Researcher: The target is a BppU N-terminal domain-containing protein from an uncultured Caudovirales phage, possibly a single domain of it: MSLNFSHIKADTFDQVNFELKINDVAKNLTGAIIRMQLRTNADNVTPALSLTSVGSAGITITSPTAGLFRINTQIIDIPVYDYEYDIEIKFADNTVKTYVQGIFSITQEITR

The starting binder is a nanobody, numbered sequentially along its chain: EVQLVESGGGLVQAGGSLRLSCVASGIDFAYSELAWYRQPPGNERDWVATIFEDLRMYADSVKGRFTVSRDNAKNTLYLQMNSLEPEDTATYYCWDGSGRIWGQGTLVTVSS

A model of the two together, with the target as the first chain:
Amino acid sequence: MSLNFSHIKADTFDQVNFELKINDVAKNLTGAIIRMQLRTNADNVTPALSLTSVGSAGITITSPTAGLFRINTQIIDIPVYDYEYDIEIKFADNTVKTYVQGIFSITQEITR
Amino acid sequence: EVQLVESGGGLVQAGGSLRLSCVASGIDFAYSELAWYRQPPGNERDWVATIFEDLRMYADSVKGRFTVSRDNAKNTLYLQMNSLEPEDTATYYCWDGSGRIWGQGTLVTVSS
């Protein structure tokens, strides 16, 4: 089952705060890198949007030992489309896992 | 048939706590996207919190004060609300993303 987002083009995307728990135990994110990319399809070489916890460029790990991170507040002004997305975490031991995937829909603003 | 029944609302003083419950039937509870929304008087329905598999997500306005959880054995979604403020006054709704079904709502009133 997928998790989907919907956002009006060029609106401020309010931050979304995440807590990751495996079997009700917080997942330690110390040393982890979190990435989220939006693509018109998975085969496209260039994402429409690319967010990373490196340098807090769109994603911030707020409390690593408590499994807390967020998608930062930001303007998302990419073309209207139903993008495919995922959130991938690379852990300190170099294990890579995709924790969520789905559709990120950008819809047309009416007021301009 | 999918049904969501909220309970636990009431009148509480600012700084107080309440725990809301949502009993679900007719869904694959453990694997459903389950959320809380709230509608303040005279306003639009706002997202509050979501639980989906290993992820819990919170709106910035409730982060650190509200906790979403579930008991799969009881098919019950919870919202623990702490440090309540008058701005938290709203009708709180349970939502199931797989069936796109709303509960009837439970009123929370926070007085100063």

How does it sit?

Modeller: All structures and binding effects here are computed, not measured. CDR2 runs alongside a target strand, with binder D54, R56 and Y58 making backbone hydrogen bonds to target K21, E19 and N17, respectively. Binder L55 and M57 cover a hydrophobic patch around target F18, while E33, F52 and S98 meet the target's N-terminal loop.

Researcher: What does F52Y+E53I+Y58L do? F52 touches target M1, E53 has no stable partner, and Y58 bonds to target N17.

Modeller: Predicted affinity decreases sharply. The variant has no reliable placement, so contacts cannot show which edit matters.

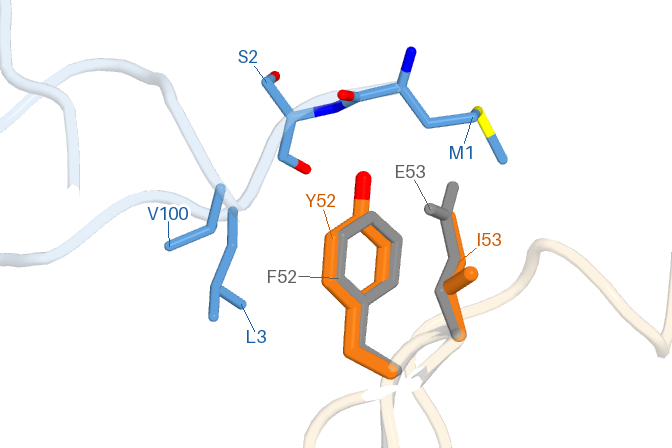
F52Y+E53I near target M1, L3 and V100, with old side chains gray, new ones orange and target residues blue. Here and below, any dashes link polar atoms that lie close in one sampled model; a bond that most other predictions lack is treated as absent in the text.

Researcher: And F52T+D54G? F52 meets target M1, and D54 lies against target K21 and I22.

Modeller: The calculation strongly disfavors it. T52 still reaches M1, and G54 keeps the backbone bond but loses the packing. Binder L55 also leaves target V100, so the interface probably loosens.

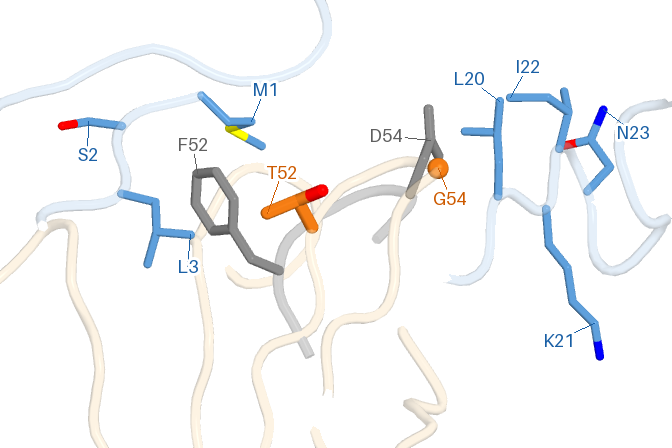
F52T+D54G with target M1, K21 and I22.

Researcher: R56 forms a salt bridge with target D24, and S98 touches target M1. What about R56E+S98E?

Modeller: Computed binding goes far down, and the pose is uncertain. E56 might repel D24, though neither edit is isolated.

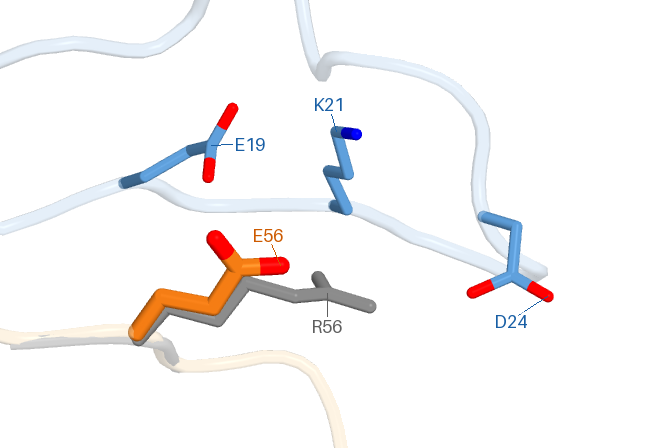
R56E overlaid on the parent pose, beside target E19, K21 and D24.

Researcher: What about D54I alone, changing the residue against target K21 and I22?

Modeller: It is expected to reduce affinity greatly. No dependable pose emerges; perhaps a branched hydrophobe distorts the backbone that pairs with K21.

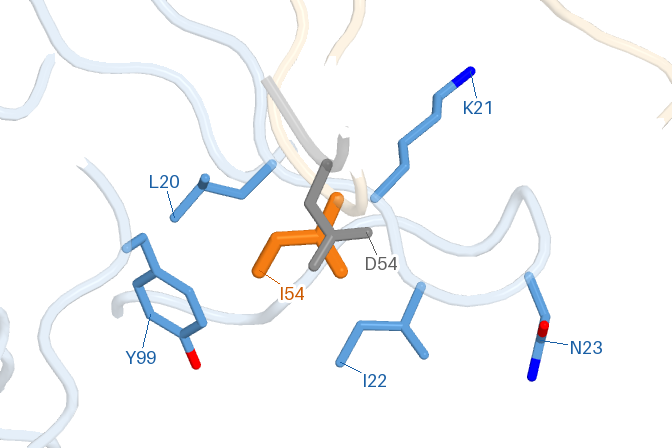
D54I near target K21, I22 and Y99.

Researcher: How does F52I+R56L+S98A fare? F52 and S98 contact target M1, and R56 pairs with target D24.

Modeller: It is far inferior by the score, with its contacts unresolved. Leucine cannot form the salt bridge, but any of the edits could contribute.

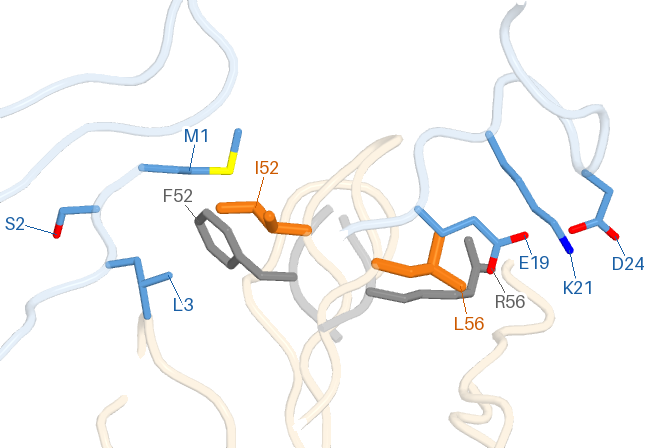
F52I+R56L with target M1, K21 and D24.

Researcher: And D54E+Y58G, at the residues bonded to target K21 and N17?

Modeller: Predicted affinity decreases steeply, leaving no trustworthy pose. Backbone bonds still depend on local shape, which a longer acid or a flexible glycine might upset.

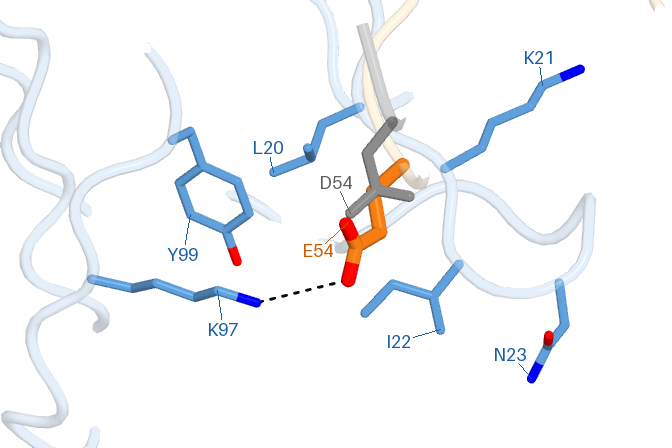
D54E beside target K21, I22 and K97.

Researcher: What does F52M do by itself, where phenylalanine meets target M1?

Modeller: Computed binding goes down. M52 reaches target M1 and L3, but binder E33, L55 and S98 lose target L3, V100 and M1, respectively. Those losses may outweigh the local gain.

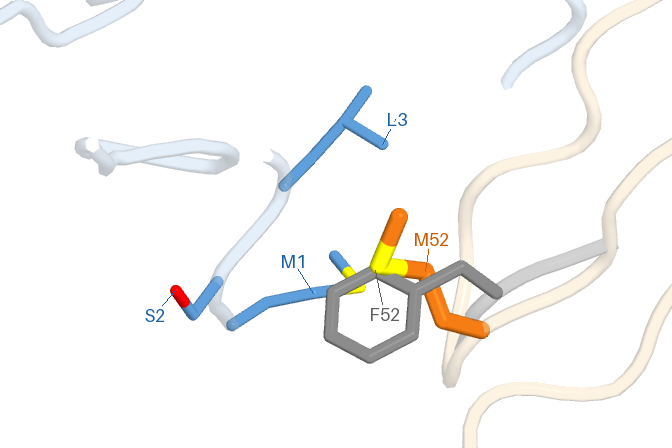
F52M with target M1, S2 and L3.

Researcher: What about E33A+E53G? E33 rests on target L3, while E53 has no lasting contact.

Modeller: The calculation favors it, and it becomes the parent sequence. A33 only grazes target S2 and L3, and G53 has no regular partner. Binder Y31 gains target M1 and F52 gains target S2 and V100, although D60 and S98 lose packing. Removing the glutamates may let this largely nonpolar region settle closer; their separate effects are unknown.

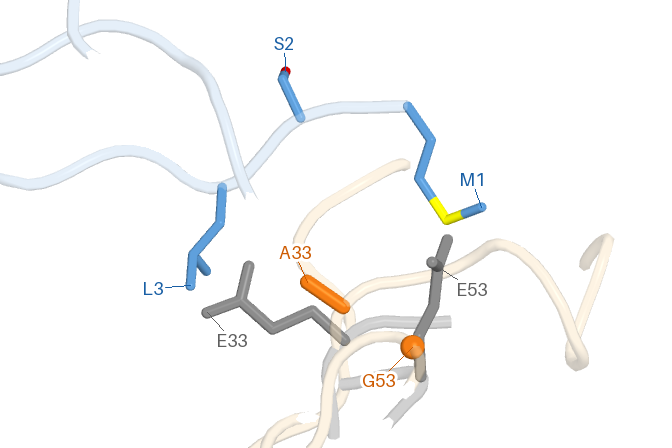
E33A+E53G near target M1, S2 and L3.

Researcher: F52 now touches target M1, S2, L3 and V100; L55 touches target F18, L20, F69, Y99 and V100; Y58 bonds to target N17. What of F52I+L55Y+Y58F?

Modeller: By the score it is far inferior to the new parent sequence, and it cannot be placed reliably. Tyrosine might crowd the leucine's hydrophobic site, but the other edits confound that reading.

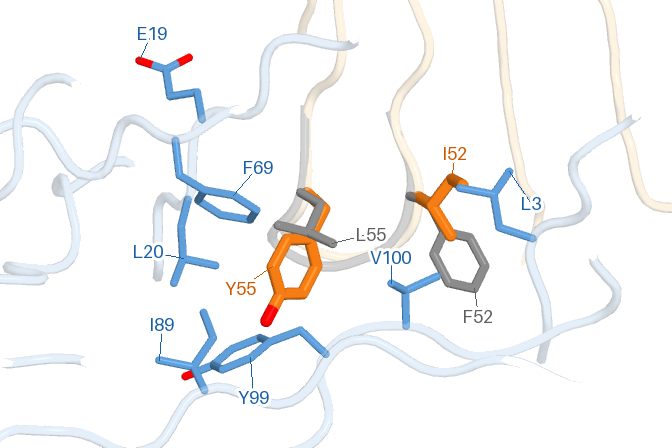
F52I+L55Y overlaid on the parent pose, with target L3, L20, F69 and V100.

Researcher: And F52W, where phenylalanine spans the target's N-terminus and V100?

Modeller: Predicted affinity decreases greatly. The new contacts are uncertain, but tryptophan may simply be too bulky there.

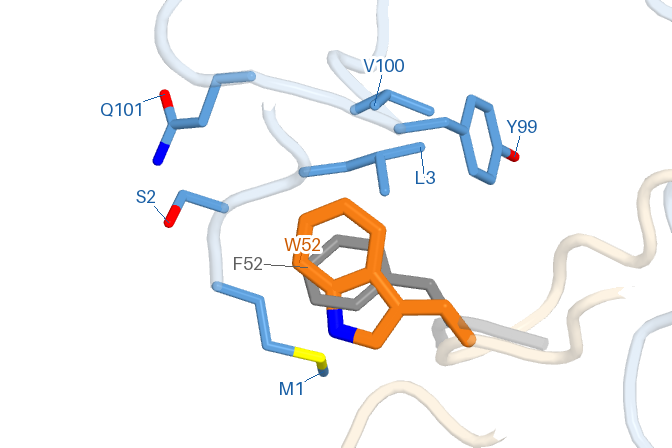
F52W among target M1, L3 and V100.

Researcher: D54 bonds to target K21 and leans on I22. What happens with D54K?

Modeller: Computed binding goes down sharply, without a convincing pose. Reversing the charge near target K21 and K97 plausibly introduces repulsion.

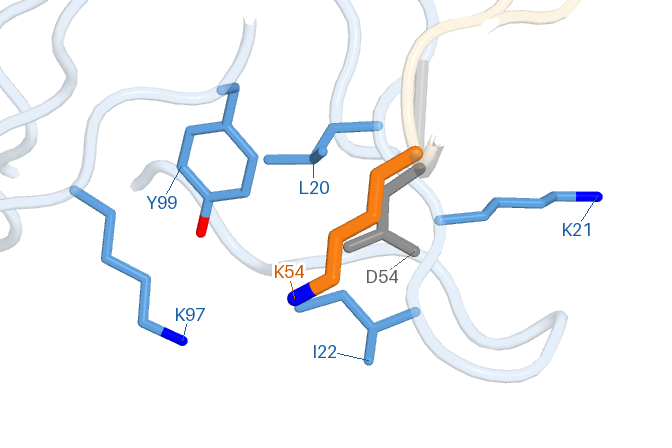
D54K overlaid on the parent pose, near target K21, I22 and K97.

Researcher: How about S32L+L55T? S32 brushes target M1, and L55 occupies the patch around target F18 and L20.

Modeller: It is heavily disfavored by the calculation, and its placement is unclear. A shorter, polar threonine probably covers that patch poorly, though S32L may contribute.

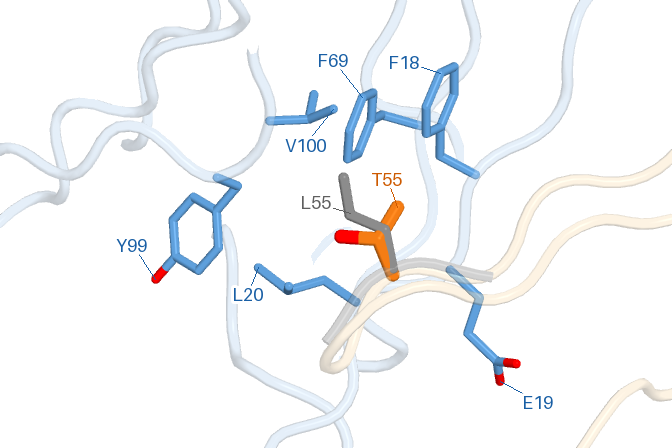
L55T overlaid on the parent pose, with target F18, L20, F69 and V100.

Researcher: What about F52N, replacing the ring against target M1, S2, L3 and V100?

Modeller: That is expected to reduce affinity substantially. N52 retains only M1, and binder L55 loses target Y99, although D60 regains packing with target Q15. A polar amide seems ill suited to these nonpolar neighbors.

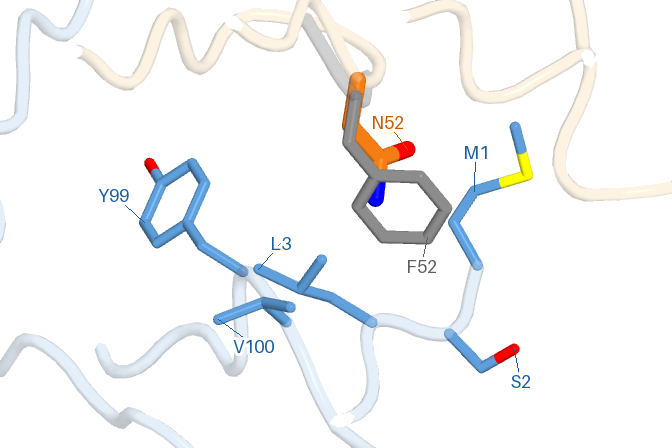
F52N with target M1, L3, Y99 and V100.

Researcher: And F52V, starting from those same contacts?

Modeller: Predicted affinity increases, so F52V joins the parent sequence. V52 holds target M1, L3 and V100, and binder M57 gains target F5. A compact hydrophobe apparently fits better than a ring or an amide. The similar isoleucine and threonine appear only alongside other edits, so their own effects remain unknown.

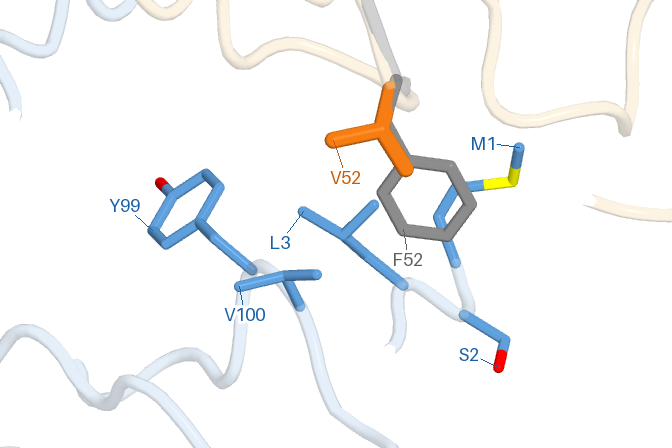
F52V among target M1, L3 and V100.

Researcher: Y31 lies against target M1, which G53 just skims. What does Y31F+G53D do?

Modeller: The variant is much inferior by the score. D53 now contacts M1, but F31 scarcely reaches it, and V52 loses target L3 and V100. An acid at 53 may displace its neighbor, though the lost tyrosine hydroxyl could matter too.

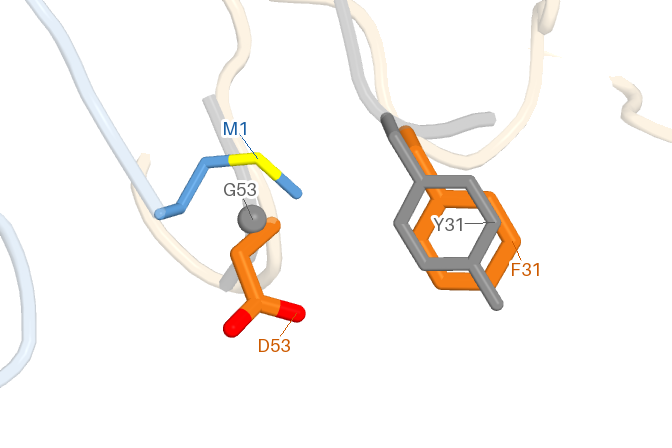
Y31F+G53D beside target M1.

Researcher: And D54W+M57V+A59T? D54 engages target K21 and I22, M57 covers target L3, F5, V16 and F18, and A59 grazes target N17.

Modeller: Computed binding goes down. W54 keeps the backbone bond and spreads over target K21, I22, N23 and Y99, while T59 stays marginal. V57 retains only F18, and V52 loses L3. Thinner hydrophobic packing may outweigh what tryptophan adds.

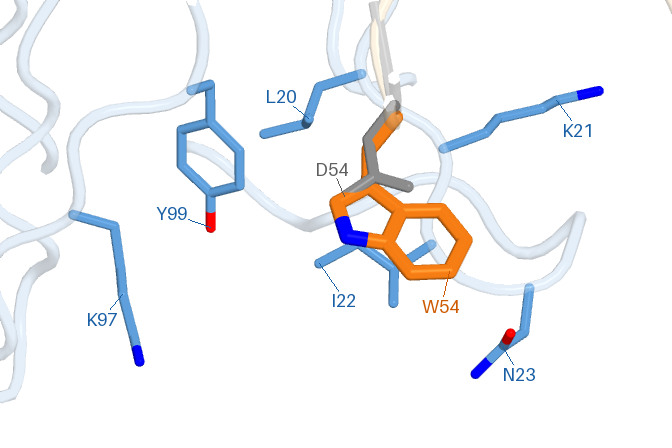
D54W with target K21, I22, N23 and Y99.

Researcher: What about F29V+M57L+G97D? M57 has those same contacts, while F29 and G97 have no consistent ones.

Modeller: It is expected to enhance affinity, and all its edits carry forward. L57 keeps target V16 and F18, D97 reaches target L3, V29 has no stable partner, and binder Y31 loses target M1. D97 may take over L3 from position 57, but the contacts do not clearly explain the gain or single out an edit.

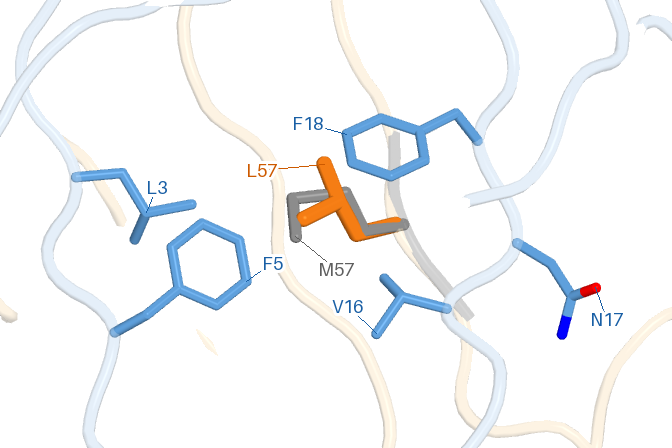
M57L near target L3, F5, V16 and F18.

Researcher: Which design is best overall?

Modeller: F29V+E33A+F52V+E53G+M57L+G97D is far superior to the start by the score, with a confidently predicted interface. Its sequence is: EVQLVESGGGLVQAGGSLRLSCVASGIDVAYSALAWYRQPPGNERDWVATIVGDLRLYADSVKGRFTVSRDNAKNTLYLQMNSLEPEDTATYYCWDDSGRIWGQGTLVTVSS

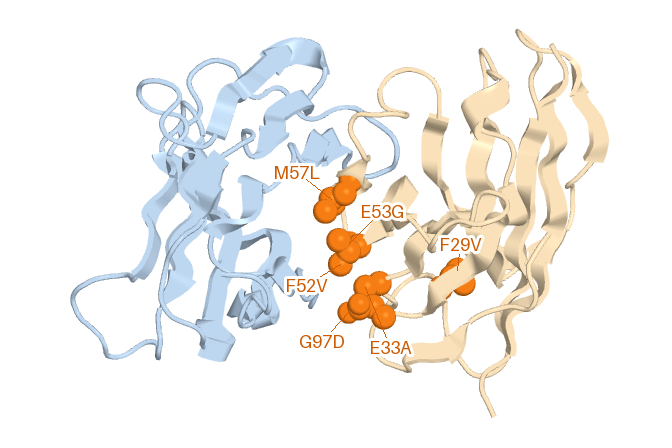
The whole final complex, with the target pale blue, the binder pale orange and side chains that differ from the start as orange spheres.

Researcher: What does this target want from a binder?

Modeller: The predictions favor a CDR2 that pairs its backbone with target N17, E19 and K21, retaining binder Y58, a positive R56 facing target D24, and a short, acidic D54. They favor aliphatic side chains on the hydrophobic surface: valine at 52 against target M1, L3 and V100, leucine at 55 around target F18 and L20, and leucine or methionine at 57 over target V16 and F18. Small, uncharged residues at 33 and 53 are favored as a pair, and D97 in combination with V29 and L57.

They argue against tryptophan, asparagine or methionine at 52, and isoleucine or lysine at 54. Replacing L55, R56 or Y58 also looks risky, though that evidence comes only from combined edits.